The target is a cyclic nucleotide-binding domain-containing protein from the FCB group.

Target sequence: MHRKFLDNLTDVERTEFISKCEKKVFLAGTEIVTKDDTSRVMYIIKTGSATASDSWDEDSVPLAIFSEWDVFGEMSFLDGSPRSATVKATEDSVVYSIEWDSFIELIESSPVITTKILLSLVKILINRLQFIDMAFTTIAVANRDMKKIVTEMRRFHKG

Starting binder sequence: SKIRKRLQELLDELDDAVKENDDSKIIVVLEEIEELLEDASDYGKKYVRIILKVIALIIKILK

A model of the two together, with the target as the first chain:
Amino acid sequence: MHRKFLDNLTDVERTEFISKCEKKVFLAGTEIVTKDDTSRVMYIIKTGSATASDSWDEDSVPLAIFSEWDVFGEMSFLDGSPRSATVKATEDSVVYSIEWDSFIELIESSPVITTKILLSLVKILINRLQFIDMAFTTIAVANRDMKKIVTEMRRFHKG
Amino acid sequence: SKIRKRLQELLDELDDAVKENDDSKIIVVLEEIEELLEDASDYGKKYVRIILKVIALIIKILK
């Protein structure tokens, strides 16, 4: 079963974590995260959807698609690096956001909750790493259109 | 590959340890994941670097 980001928290733990987040509203087409910004904020979709892309031309392929309860912005949140891509709301969306400084405070006050969140982030990052590696191996055998997609994804995810 | 299969086995073990609230087992599994990822290919080096930082932070919290 594919589990969503916060599914390893109990209802009480989830409510407590969400209470430390800000709730924000984004209209369809607006930018939630802008490429090259240095903010250390992680976002979770409550309702709606969002798309990460390096280009918004008609023929561009999105780097990632996020739906309800998916997380994004976690890499810059975790390491402080500039945003690698822009994330736009694909439809009217409500998100939760949390800044790194607030998360650090939560580690001290609620270590069980933050441990579960960090474990969930490790799993998400490992799964994305495995997907990128598998797609690259497949492209050694497959057509050039898939190689373009994999190359763009690798550029987006590479440090 | 053997690395992908082993990673999936470790993620399954991690899920079990978390469900049981077994901190000692969580640490052991995370250390095995660290060791496996240190041999990762050049692909996704940023992912590996961040994963290793997060694992270190988790282990620090649990110890």

All structures were modeled rather than measured, so every effect on binding is a prediction.

## Round 1

The starting binder received L30->F in helix 2 and I50->G in helix 3. L30 had contacted target L119, and I50 target M75, L78 and D79. The variant scored far below this parent and could not be placed reliably. Glycine probably removed packing and weakened the helix, although its effect was not isolated.

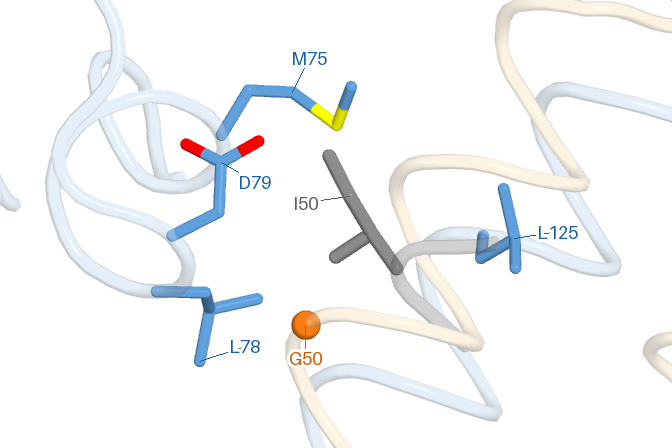
I50->G (old side chain gray, new orange) near target M75, L78 and D79 (blue). Dashes in these pictures mark polar contacts in a single prediction; a bond that most other predictions lack is treated as absent in the text.

## Round 2

Y43->R and G44->A altered the binder loop preceding helix 3, where Y43 had rested against target F136 and R154, and G44 had grazed L129 and K158. The pair was predicted to impair binding. The pose shifted, with R43 retaining only target F136 and A44 meeting L129. Lost aromatic packing may have contributed.

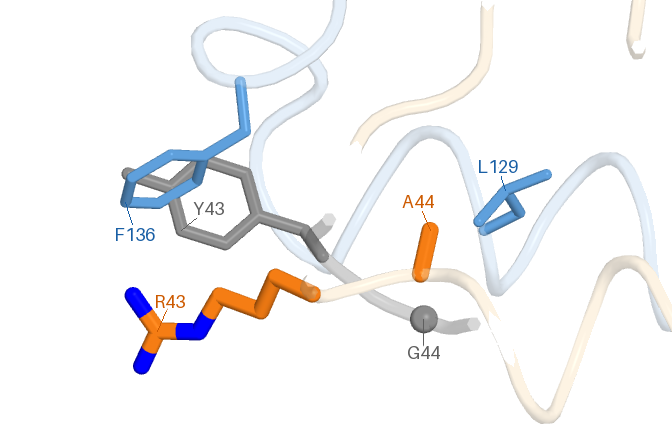
Y43->R and G44->A near target L129 and F136, with the parent overlaid on the new pose.

## Round 3

Helix 1 received R4->K and V18->F. R4 had formed a backbone hydrogen bond with target Q130 and a salt bridge with D133, while V18 had brushed L119. The change was computed to be unfavorable. No dependable pose emerged, leaving unclear whether the shorter cation or the bulky ring was responsible.

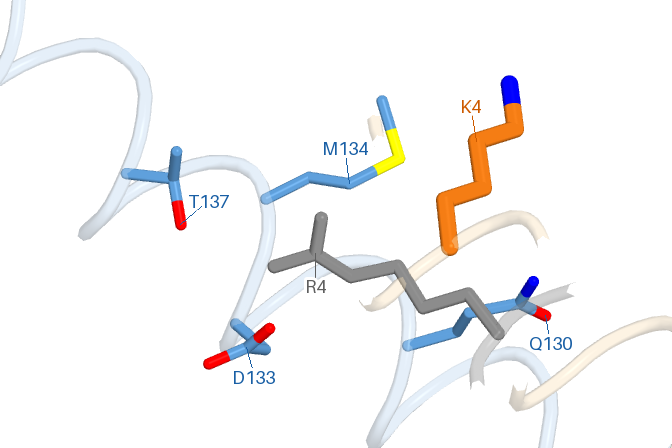
R4->K near target Q130 and D133.

## Round 4

R4->M replaced the same arginine, and Y47->R replaced a helix 3 tyrosine that had contacted target M75, L125, R128, L129 and I132 and hydrogen-bonded to H157. The variant scored about level with the parent. M4 kept the backbone hydrogen bond and lay against target L129 and Q130, while R47 retained M75, L129 and I132. Packing by these long side chains may have offset the lost interactions.

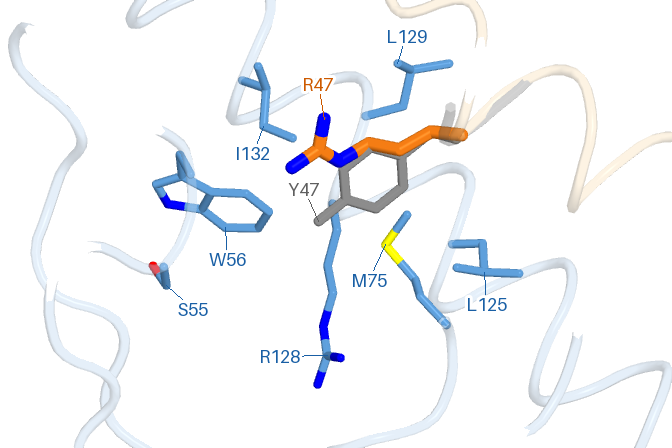
Y47->R near target M75, L129 and I132.

## Round 5

R4->H and Y47->Q were combined with V54->W and I55->D in helix 3. V54 had touched target L78, L118 and V122, and I55 had touched V122. This set was predicted to impair binding severely, and no reliable complex resulted. Added bulk and charge plausibly suited this nonpolar surface poorly.

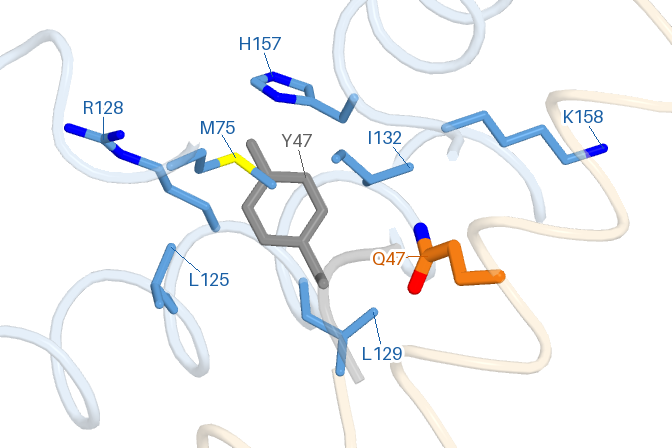
Y47->Q, overlaid on the parent pose, near target M75, L129 and H157.

## Round 6

L14->I in helix 1 and L37->V in helix 2 replaced leucines that had contacted target L119 and, marginally, L129. The variant scored below the parent. Neither new residue held a steady contact, and binder R4 and L30 lost target D133 and L119, respectively. Beta-branched side chains may have disturbed helix packing.

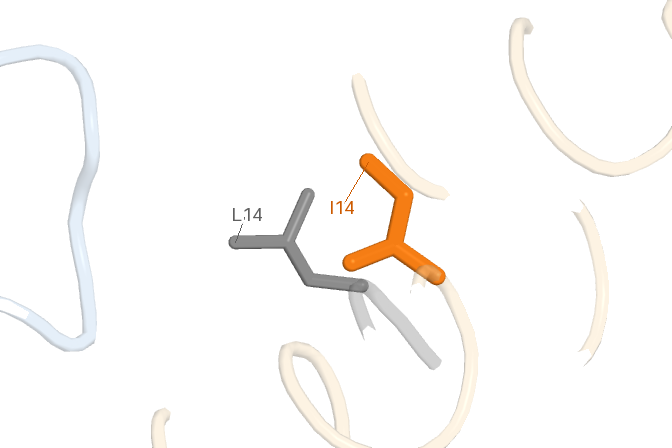
L14->I, with the parent overlaid on the new pose and no target residue close enough to draw.

## Round 7

R4->L and Y47->M replaced the arginine beside target Q130 and D133 and the tyrosine bonded to target H157. Together they were computed to be unfavorable. L4 made no stable contact, while M47 retained target M75, R128, L129 and I132. Disengagement at position 4 might explain the difference from round 4, although both positions differed.

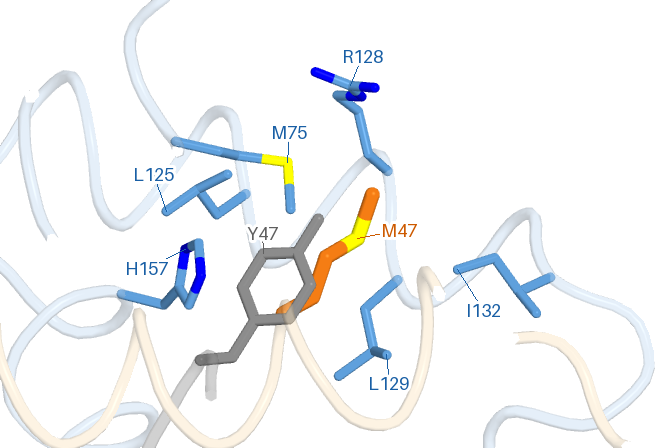
Y47->M near target M75, R128, L129 and I132.

## Round 8

Y43->W changed the loop residue lying against target F136 and R154, and L62->R changed a helix 3 residue that had skimmed target T115. The result scored far below the parent. Without a trustworthy pose, contacts offered no explanation.

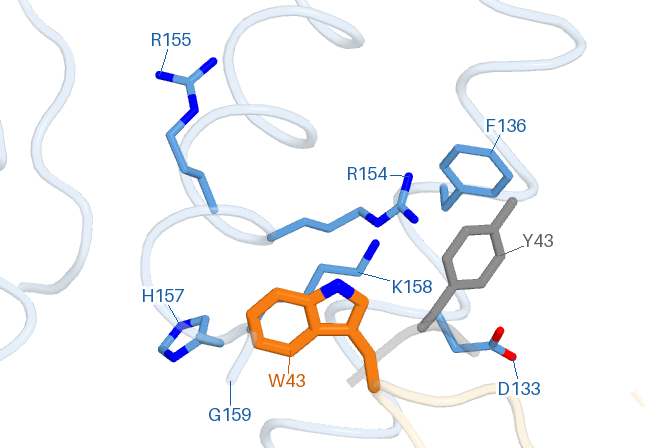
Y43->W, overlaid on the parent pose, near target F136 and R154.

## Round 9

Y43->R was paired with G44->W, at the loop glycine that had lightly touched target L129 and K158. The pair was computed to be strongly unfavorable, and its placement was uncertain. Round 2 differed only in having alanine at position 44, suggesting that tryptophan was too bulky in this context.

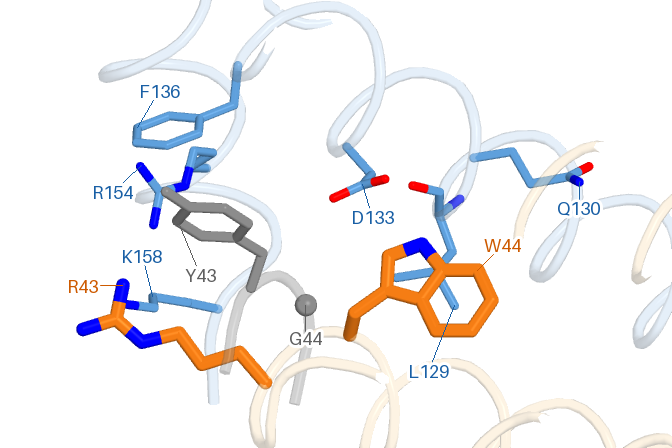
Y43->R and G44->W, overlaid on the parent pose, near target L129, F136 and K158.

## Round 10

D42->E lengthened a loop residue that had grazed target K158, and V54->A shortened the helix 3 residue facing target L78, L118 and V122. The variant scored above the parent and replaced it. E42 had no steady contact, and A54 kept only target L78. Binder V48 and L57 gained target L129 and W100, respectively, although R4 lost its salt bridge. The smaller alanine may have let helix 3 settle differently.

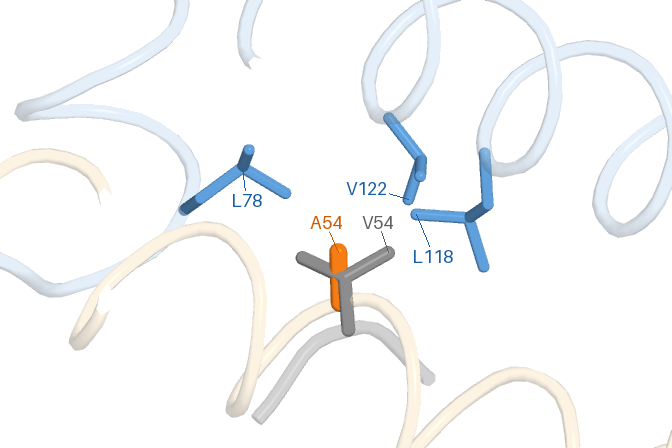
V54->A near target L78, L118 and V122.

## Round 11

V28->Q altered a helix 2 position without steady target contact, and K46->R a helix 3 lysine touching target M75. Binding was predicted to be impaired. R46 added a salt bridge to target D79 and hydrogen bonds to S81 and S84, but binder V48, A54 and L57 lost target L129, L78 and W100, respectively. The lost packing may have outweighed the polar gains.

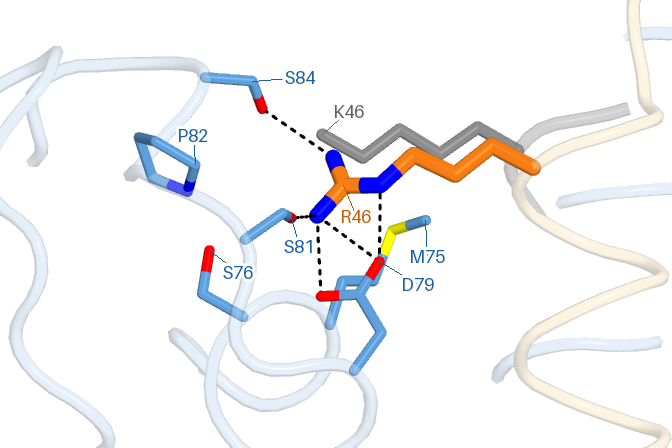
K46->R near target D79, S81 and S84.

## Round 12

Q8->M, L30->V, I50->E and L62->T spanned all three helices. Q8 and L62 had brushed target Q130 and T115, L30 had contacted L119, and I50 had met M75, L78 and D79. The combination scored far below the parent and gave no credible pose. Glutamate beside nonpolar residues and the acidic target D79 was a plausible, unisolated cause.

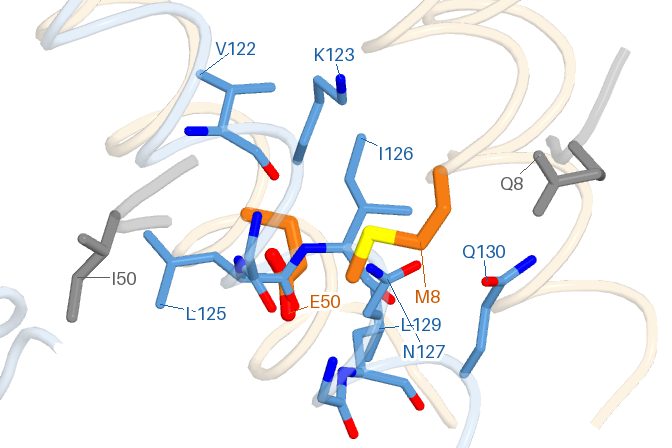
I50->E and Q8->M, overlaid on the parent pose, with target I126, N127 and Q130.

## Round 13

The loop received Y43->F and G44->D, and helix 3 received K53->D and I58->F. On the target, Y43 had contacted F136, G44 marginally L129, K53 D79, and I58 L118 and L119. The net effect was computed to be roughly neutral. F43 moved to target L129 and F58 added T115, whereas D53 drew back from D79, and binder L30 and Y47 lost some packing. Gains and losses perhaps canceled.

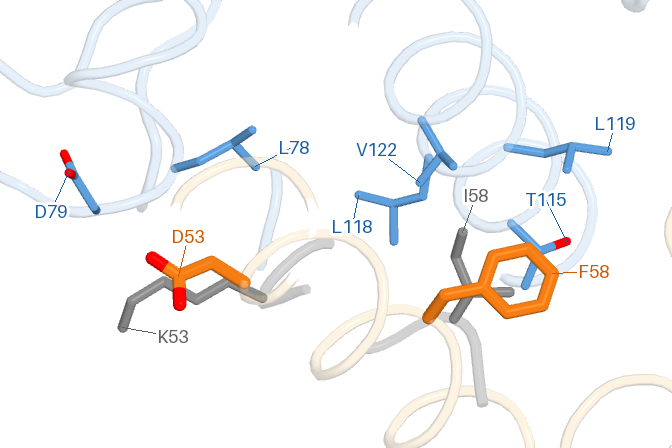
I58->F and K53->D near target D79, T115, L118 and L119.

## Round 14

A40->L changed a loop residue lacking stable target contact, and I55->Q the helix 3 residue against target V122. The pair was predicted to impair binding greatly, and no pose could be assigned with confidence. As in round 5, a polar replacement for I55 probably disrupted hydrophobic packing.

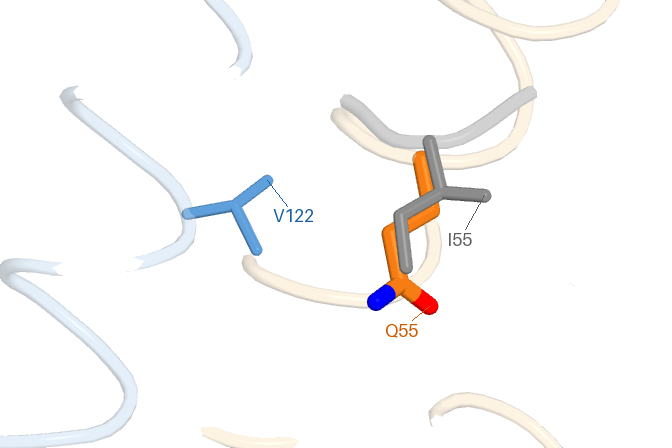
I55->Q near target V122.

## Round 15

G44->K and Y47->P replaced the glycine grazing target L129 and the tyrosine covering target M75, L125, R128, L129 and I132. The pair was computed to be favorable and was carried forward. K44 had no steady contact and P47 kept only target M75. Binder K46 gained a hydrogen bond to target S81, while L11, Y43 and A54 lost packing. These contacts did not readily explain the gain, though proline may have stiffened the start of helix 3.

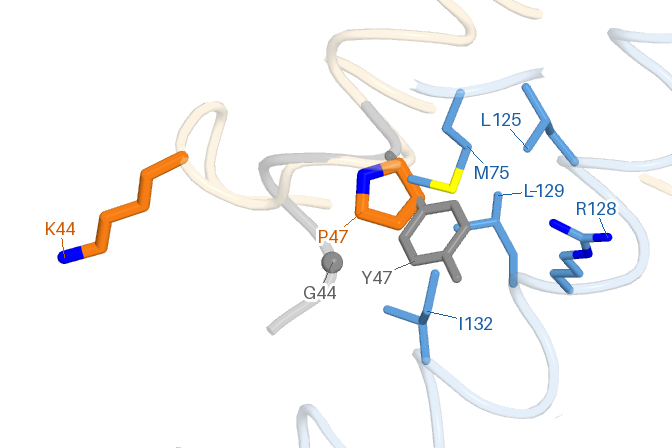
Y47->P and G44->K near target M75 and L129.

## Round 16

The substitutions were D15->E in helix 1, L36->V in helix 2, and K46->R and K53->I in helix 3. D15 had formed a salt bridge with target K123, L36 had lacked steady contact, K46 had engaged target M75 and S81, and K53 had touched D79. The variant scored above the parent and succeeded it. R46 kept the lysine's contacts and added a salt bridge to target D79 and hydrogen bonds to S76 and S84. I53 lay against target D79, E15 only grazed K123, and binder Y43 and P47 gained L129. Arginine's multiple hydrogen-bond donors plausibly suited this polar patch, but round 11 suggested that any benefit depended on context.

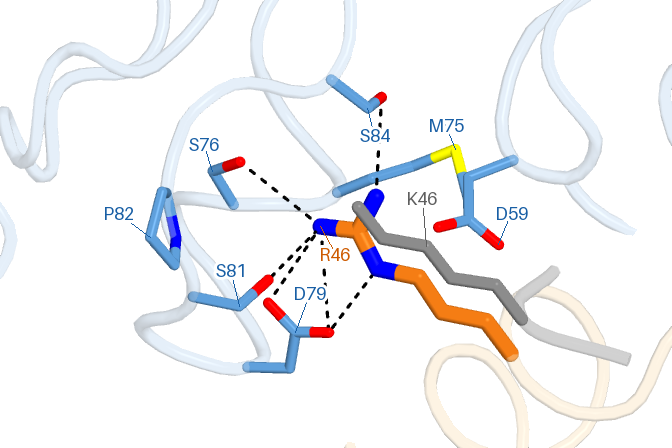
K46->R near target S76, D79, S81 and S84.

## Final design

The round 16 variant was the best overall, scoring far above the starting binder with a confidently predicted interface. It carried D15->E, L36->V, D42->E, G44->K, K46->R, Y47->P, K53->I and V54->A.

Final binder sequence: SKIRKRLQELLDELEDAVKENDDSKIIVVLEEIEEVLEDASEYKKRPVRIILIAIALIIKILK

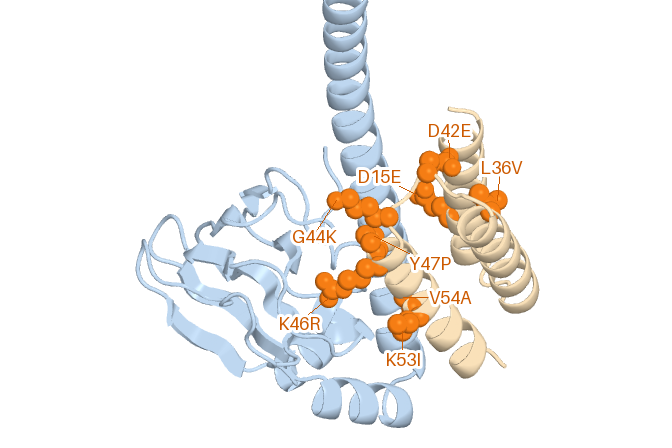
The final complex, with the target pale blue, the binder pale orange and substituted side chains as orange spheres.

The predictions favored a hydrophobic face on binder helix 3, with I50 against target M75 and L78, I51 against L125, I126 and L129, I55 against V122, L57 and I58 around L118, and I61 against I107 and P111. Binder leucines 7, 11, 14 and 30 extended this surface. Two binder arginines supplied polar anchors, R46 at target D79 and its neighboring serines, and R4 at target Q130 and D133, whose salt bridge was present in the final model. Compact residues sufficed at binder positions 47 and 54.

Because substitutions always came in groups, individual preferences remained inferences. The predictions disfavored designs with glycine or glutamate at binder position 50, polar residues at 55, or tryptophan at 43 or 44, and favored adding polar contacts where the surrounding hydrophobic packing was largely preserved.